The starting design is a 126-residue nanobody directed at a bacterial transcriptional regulator of the XRE family. Every structure and outcome described here is computed, and no measurement of affinity backs the predictions. Residues are numbered sequentially along each chain, not by an antibody scheme.

Target: MDNKKKLGLKIKELRKRKGLTQEQLAELIDMEQNSISVIESGRNFPTLGTLEKIAQILEVNLSDFFNYDYIDDIETIKASTKDIIRKMDDNQIRQLFKYVKSI

Starting nanobody: QVQLQESGGGLVQAGGSLRLSCAASERIPFLQANGWFRQGPGKEREFAAAISWSGDETYYADSVKGRFTISRDNDKNTVYLQMNSLKPDDTAVYYCAASLASPSKRPDRPRRYAYWGQGTQVTVSS

Predicted structure:
Amino acid sequence: MDNKKKLGLKIKELRKRKGLTQEQLAELIDMEQNSISVIESGRNFPTLGTLEKIAQILEVNLSDFFNYDYIDDIETIKASTKDIIRKMDDNQIRQLFKYVKSI
Amino acid sequence: QVQLQESGGGLVQAGGSLRLSCAASERIPFLQANGWFRQGPGKEREFAAAISWSGDETYYADSVKGRFTISRDNDKNTVYLQMNSLKPDDTAVYYCAASLASPSKRPDRPRRYAYWGQGTQVTVSS
């Protein structure tokens, strides 16, 4: 399980949802297209600054890059969810509550 | 979402001057450059001027060099385009733009600009 590959796949997914090519994203953040390609293929980790610029352009939170859907173990998912909820502020909890009630 | 808003456009006689302003609704993280582009009737959008976020580097299209001056006021988060010695050929919709990329490379390329204003009309009569 390669964390660079998981991150790269997530960035690619989010870029495509925004309708951007690798070249378009690279130009927007002052990188070469090859640098985006290498990041998305999992060959390099981007710097934090690069991730923050990507998040800004893609209009996502930095944490969205690390939302790994590969966790199949329900007990691990429950534990991780409890920890996330415990760290939420009042506004975040209110938004979560509204969503959960709609399920 | 950051909004850019131009102001200061209007009708002016040839030889006159106008000053365009561009305000951002909020600060843009990682801002590296601001630019002005223009689109005349029946023409493609073209580069007019760019400035680095620090204000130390400025860039101009040959068609406006010596007549237009780009500047910024960091306290007001505002960019200006002073346009002197205006000609009928300067008639266009003027767009301000903001980039996360250094203006030292291809400041004239619209695809390097992540944020765009709605445009303000400048009309220069003979």

The nanobody sits on the target through CDR1 and CDR3. In CDR1, P29 rests against target Q56 and hydrogen-bonds to it through the backbone, while F30 lies on target E52 and K53. In CDR3, L100 meets target Q56 and I57, and Y115 hydrogen-bonds to that same glutamine. Nanobody A101, S102, K105 and R112 gather around target D30, with R109 and R111 beside target E27. Each variant is made from the best design so far, the incumbent, and compared with it.

The first change, Y115L, is disfavored by the calculation. Leucine cannot supply the tyrosine's hydrogen bond to target Q56, which may be the cost, though the variant yields no reliable structure to inspect. The starting design remains the incumbent.

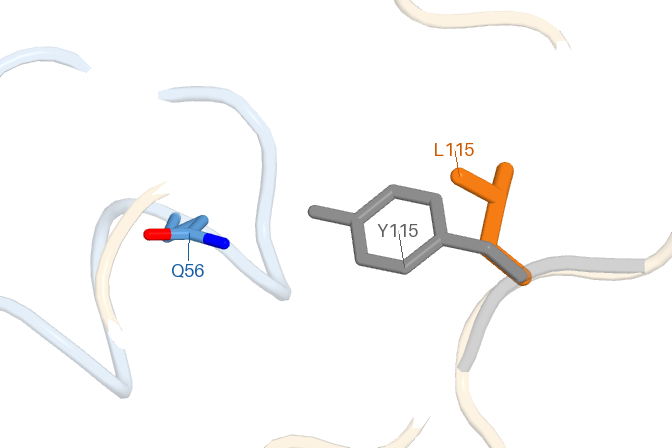
Y115L near target Q56, overlaid on the earlier pose, with the old side chain gray, the new one orange and target residues blue. Each close-up shows one of several predicted models, with close polar atoms joined by dashes; some don't hold up in repeat predictions, and the text doesn't count them.

L100I is favored and becomes the incumbent. Leucine lay against target Q56 and I57, whereas isoleucine keeps I57 and reaches target I29 and K53. Branching closer to the backbone may suit the surface formed by these isoleucines and the lysine's hydrocarbon stem.

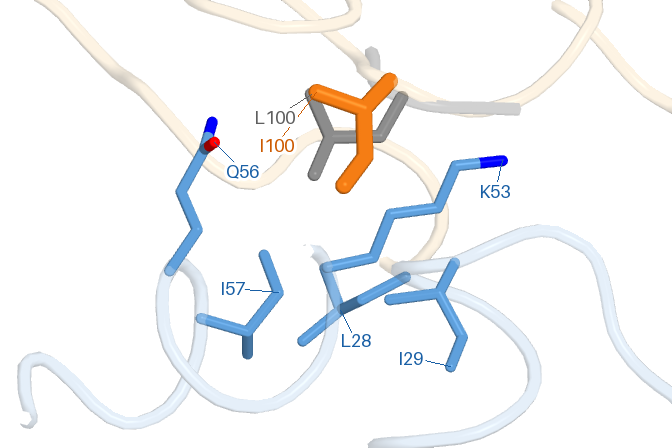
L100I among target L28, I29, K53, Q56 and I57.

The calculation favors P29R, which is carried forward. Arginine gives up the proline's packing against target Q56 but retains the backbone hydrogen bond, and its long, positive side chain forms a salt bridge with target E52. That pairing plausibly outweighs the loss of a hydrogen bond from nanobody Q1 to target E59.

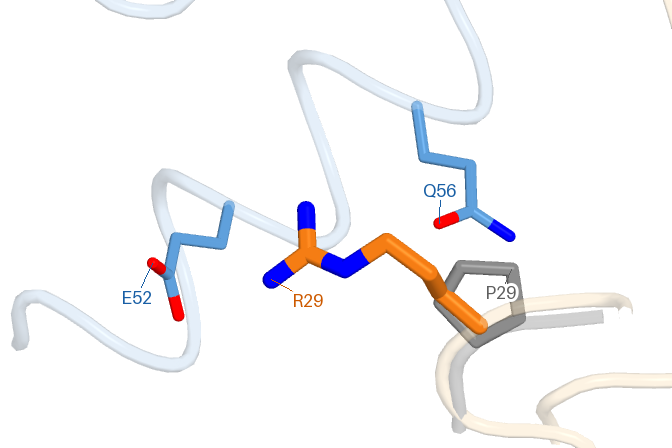
P29R with target E52 and Q56.

Next comes I28Y, which is strongly disfavored. The isoleucine only grazed target Q56, and tyrosine settles against it, but the backbone hydrogen bonds from nanobody R29 to target Q56 and from nanobody S102 to target D30 disappear. The larger ring seems to gain its contact by disturbing how both loops sit.

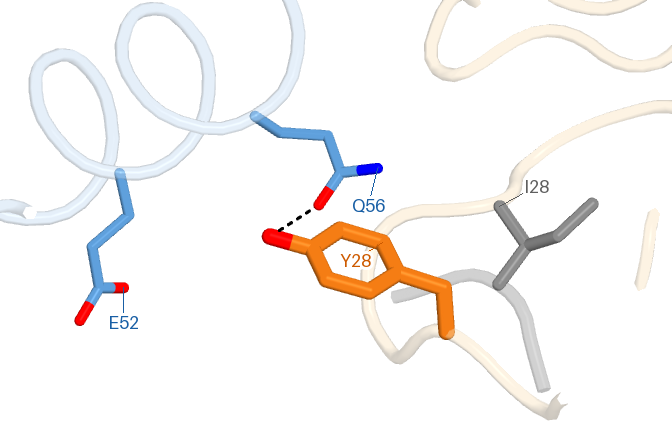
I28Y with target E52 and Q56.

A101G is disfavored. Alanine rests against target D30, while glycine makes only glancing contact with target L28 and D30. Removing the methyl group probably costs a small, close fit and may also loosen the loop.

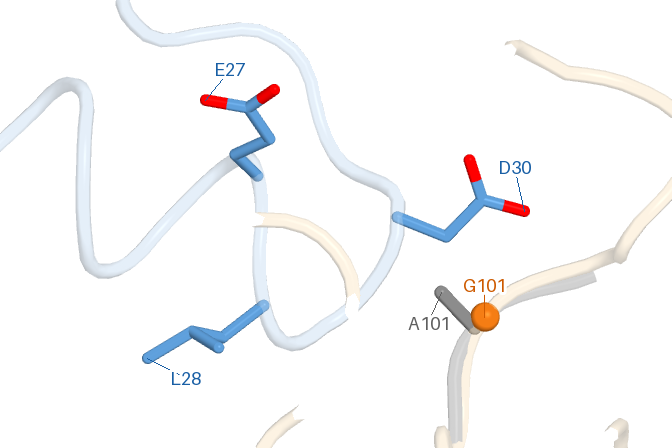
A101G beside target E27, L28 and D30.

Y115L, now made in the P29R/L100I incumbent, is strongly disfavored. Again the hydroxyl that bonded to target Q56 is removed, and again the complex cannot be modelled with confidence. The changes adopted elsewhere do not make this tyrosine dispensable.

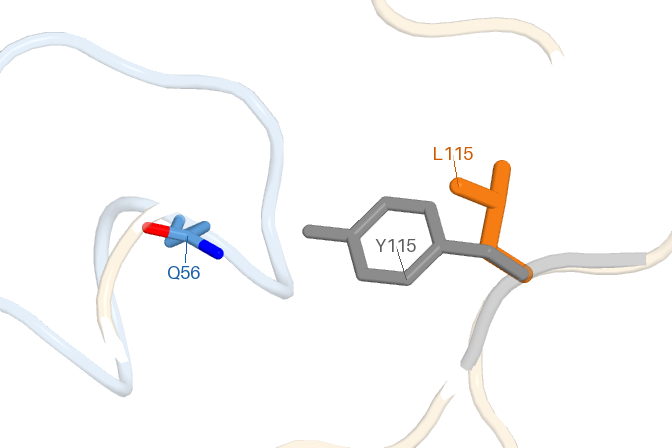
Y115L and target Q56, with the variant superimposed on the earlier pose.

The calculation disfavors Y113I. Tyrosine and isoleucine alike only brush target L28, and nanobody R111 even gains contact with target E27. The contacts do not explain the result.

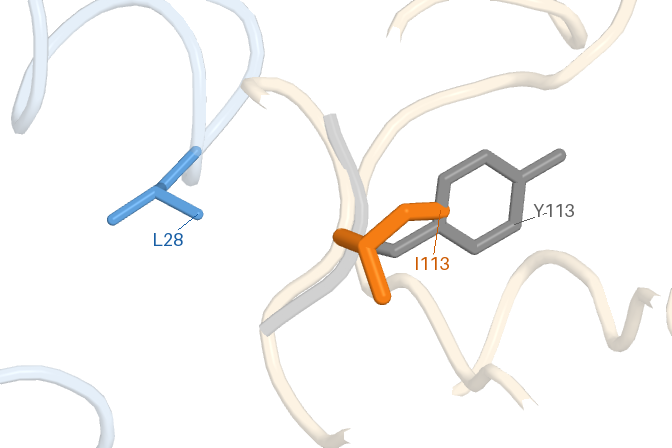
Y113I next to target L28.

Y113V, with a still smaller side chain, is strongly disfavored. No dependable pose emerges, although the tyrosine had only marginal contact with target L28. Taken with the isoleucine result, this suggests that the ring may support the shape of CDR3, a role that target contacts would not reveal.

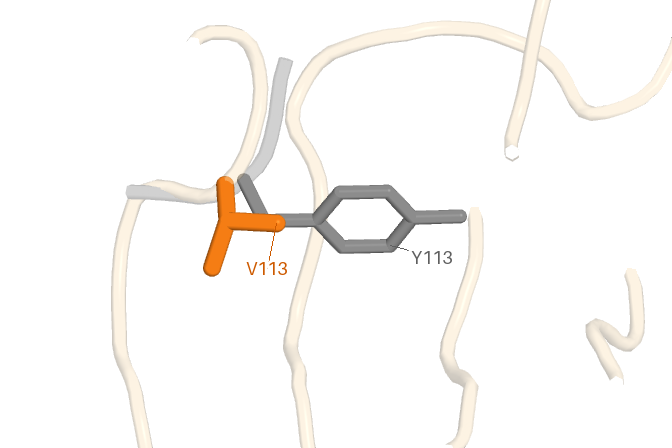
Y113V overlaid on the earlier pose, with no target residue near enough to draw.

F30Y is disfavored by the calculation. The ring still lies against target E52 and K53, and its new hydroxyl adds a hydrogen bond to E52, so the contacts alone do not account for the outcome. One possibility is that the bond fails to repay the cost of taking these polar groups out of water.

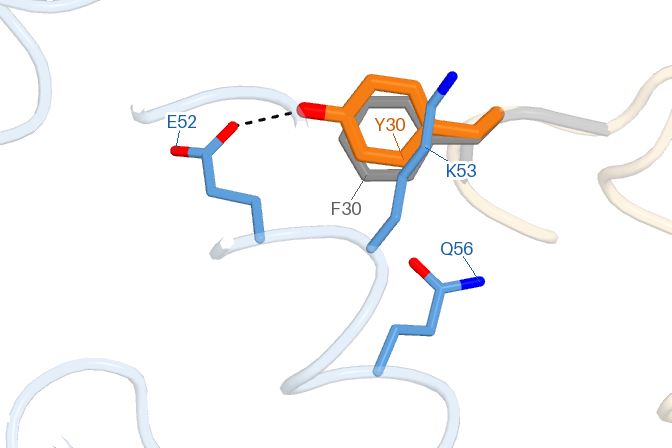
F30Y with target E52, K53 and Q56, the old binder superimposed on the new pose.

With R29H, the variant is strongly disfavored. Arginine provided a salt bridge to target E52 and a backbone hydrogen bond to target Q56, and with histidine the nanobody's placement becomes uncertain. Being shorter and mostly uncharged at neutral pH, histidine is unlikely to reproduce the salt bridge.

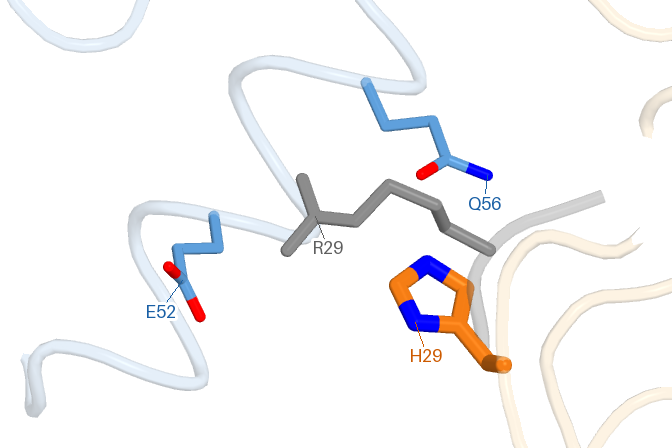
R29H near target E52 and Q56, overlaid on the earlier pose.

The calculation strongly disfavors I100T. Isoleucine nestled against target I29, K53 and I57, whereas the threonine variant has no trustworthy pose. Threonine also branches near the backbone but is smaller and polar, so this patch appears to need hydrophobic bulk.

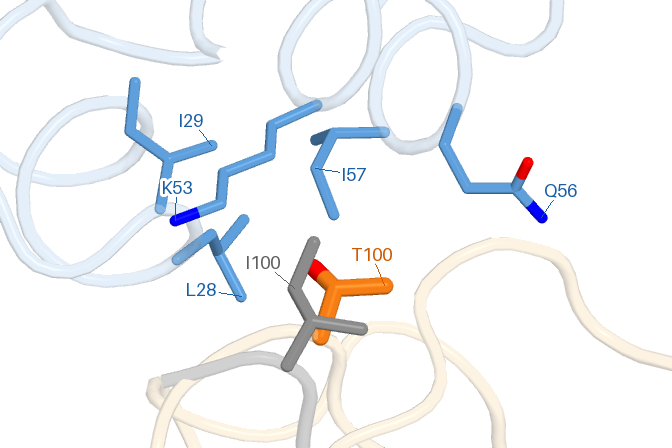
I100T among target L28, I29, K53, Q56 and I57.

R29S is strongly disfavored. Serine has neither the charge nor the reach to pair with target E52 as arginine did. It could in principle keep the backbone bond to target Q56, but the model is too uncertain to tell.

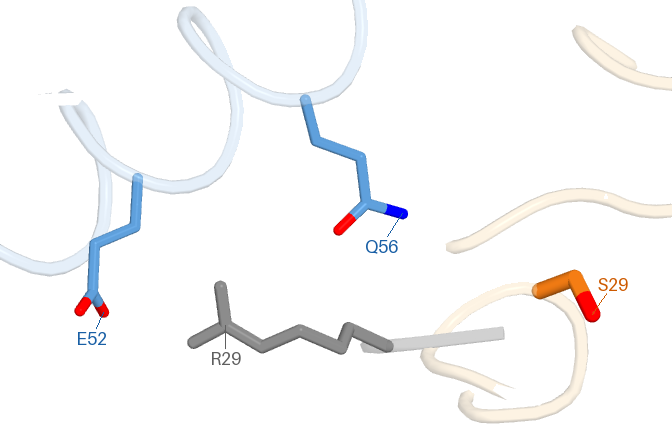
R29S with target E52 and Q56, shown on the earlier pose.

For Y115D, the calculation returns a strongly disfavored variant. Aspartate can accept hydrogen bonds, but it is much shorter than the tyrosine that reached target Q56, and no convincing complex results. Since both nonpolar leucine and charged aspartate fare poorly, the position probably depends on tyrosine's particular combination of ring, length and hydroxyl.

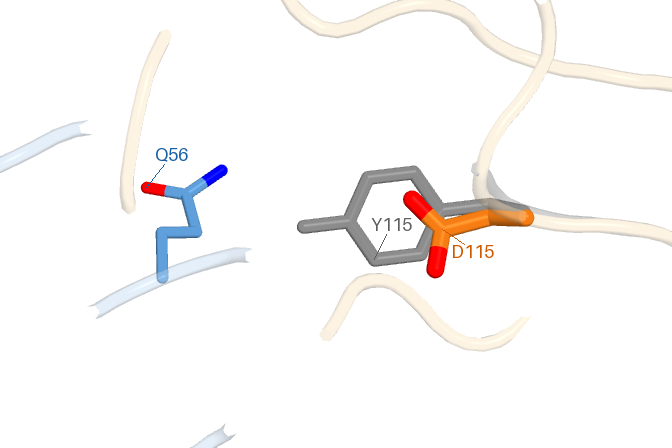
Y115D and target Q56, with the variant overlaid on the earlier pose.

R29T is strongly disfavored as well. The charge that paired with target E52 is removed, and the pose is unresolved. The original proline also lacked a charge yet gave a defined interface, so the salt bridge may not be the whole story: proline's rigidity and contact with target Q56 may have offered something that histidine, serine and threonine do not.

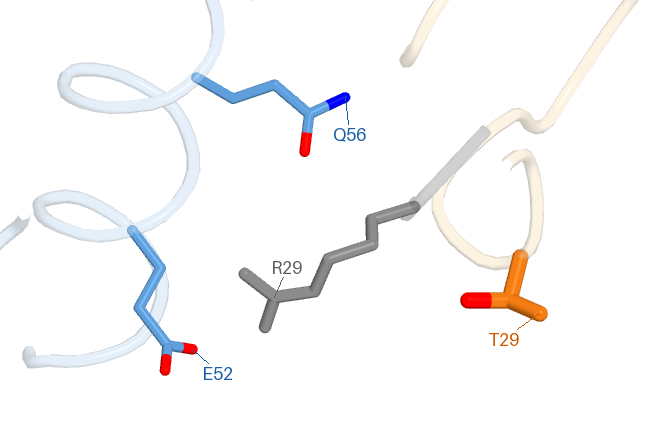
R29T near target E52 and Q56, superimposed on the earlier pose.

The change F30R is strongly disfavored. Phenylalanine lay across target E52 and K53, and its replacement leaves no reliable arrangement. Arginine might seem a partner for the glutamate, but it would also bring positive charge close to the lysine. Together with F30Y, this points to a preference for a nonpolar ring.

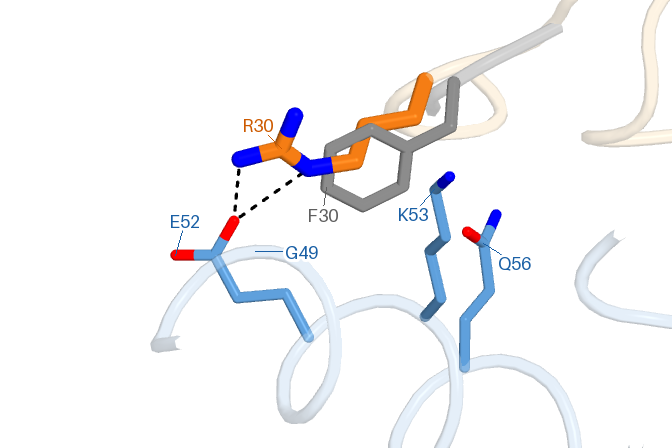
F30R with target G49, E52, K53 and Q56.

R109S is favored by the calculation and becomes the incumbent. The arginine's salt bridge to target E27 is lost, and serine makes no lasting contact with the target. However, nanobody R106 now forms a salt bridge with E27, and nanobody R112 trades its packing against that glutamate for a salt bridge too. Removing an arginine from this crowded, positive loop may let its neighbors take up better positions.

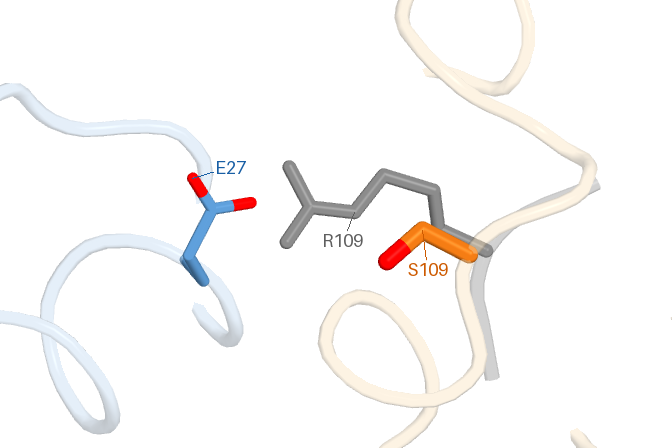
R109S and target E27.

R29T, made in the P29R/L100I/R109S incumbent, is strongly disfavored once more. Threonine cannot replace the arginine's salt bridge to target E52, and the complex again lacks a credible pose. The new CDR3 contacts apparently do not compensate for this change in CDR1.

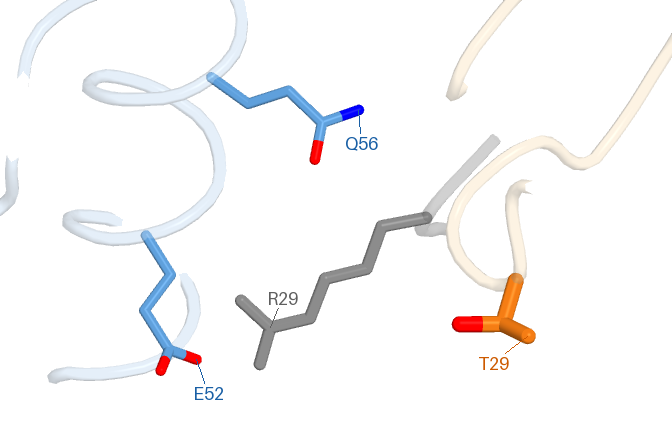
R29T with target E52 and Q56, overlaid on the earlier pose.

The reversion I100L is neither favored nor disfavored, and the incumbent stays. Leucine keeps the contact with target I57 but loses those that isoleucine made with target I29 and K53. Those extra contacts therefore seem not to be decisive, and isoleucine's earlier advantage may depend on the surrounding sequence.

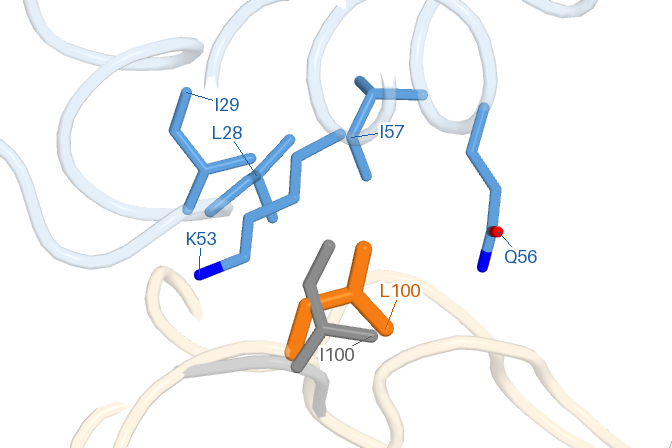
I100L among target L28, I29, K53, Q56 and I57.

The best design overall is P29R/L100I/R109S. The calculation strongly favors it over the starting design, although its predicted interface carries only moderate confidence.

Final nanobody: QVQLQESGGGLVQAGGSLRLSCAASERIRFLQANGWFRQGPGKEREFAAAISWSGDETYYADSVKGRFTISRDNDKNTVYLQMNSLKPDDTAVYYCAASIASPSKRPDSPRRYAYWGQGTQVTVSS

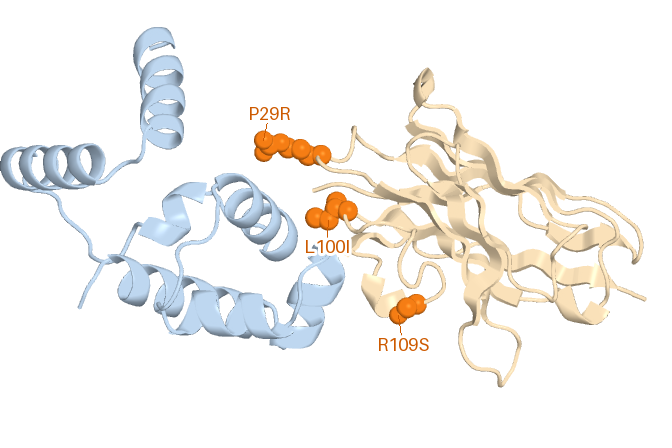
The whole final complex, with the target pale blue, the nanobody pale orange and the side chains that differ from the start as orange spheres.

Along the target helix bearing E52, K53, Q56 and I57, the predictions favor a nanobody with arginine at 29 to reach E52, phenylalanine at 30 to cover E52 and K53, and tyrosine at 115 to hydrogen-bond with Q56. Position 100 calls for a sizable aliphatic side chain against target I57, with isoleucine and leucine about equal in the final setting. Beside target D30, alanine at 101 is preferred to glycine, and nanobody S102 contributes a backbone hydrogen bond.

The target's acidic patch is met in the model by positive CDR3 side chains: K105 pairs with target E32, R106 with E27, R111 with E23, and R112 with E27 and D30. Placement seems to matter more than total charge, since serine is favored over arginine at 109. The predictions argue against histidine or small polar residues at nanobody position 29, added polarity at 30 or 100, a bulky ring at 28, and smaller replacements for the tyrosines at 113 and 115.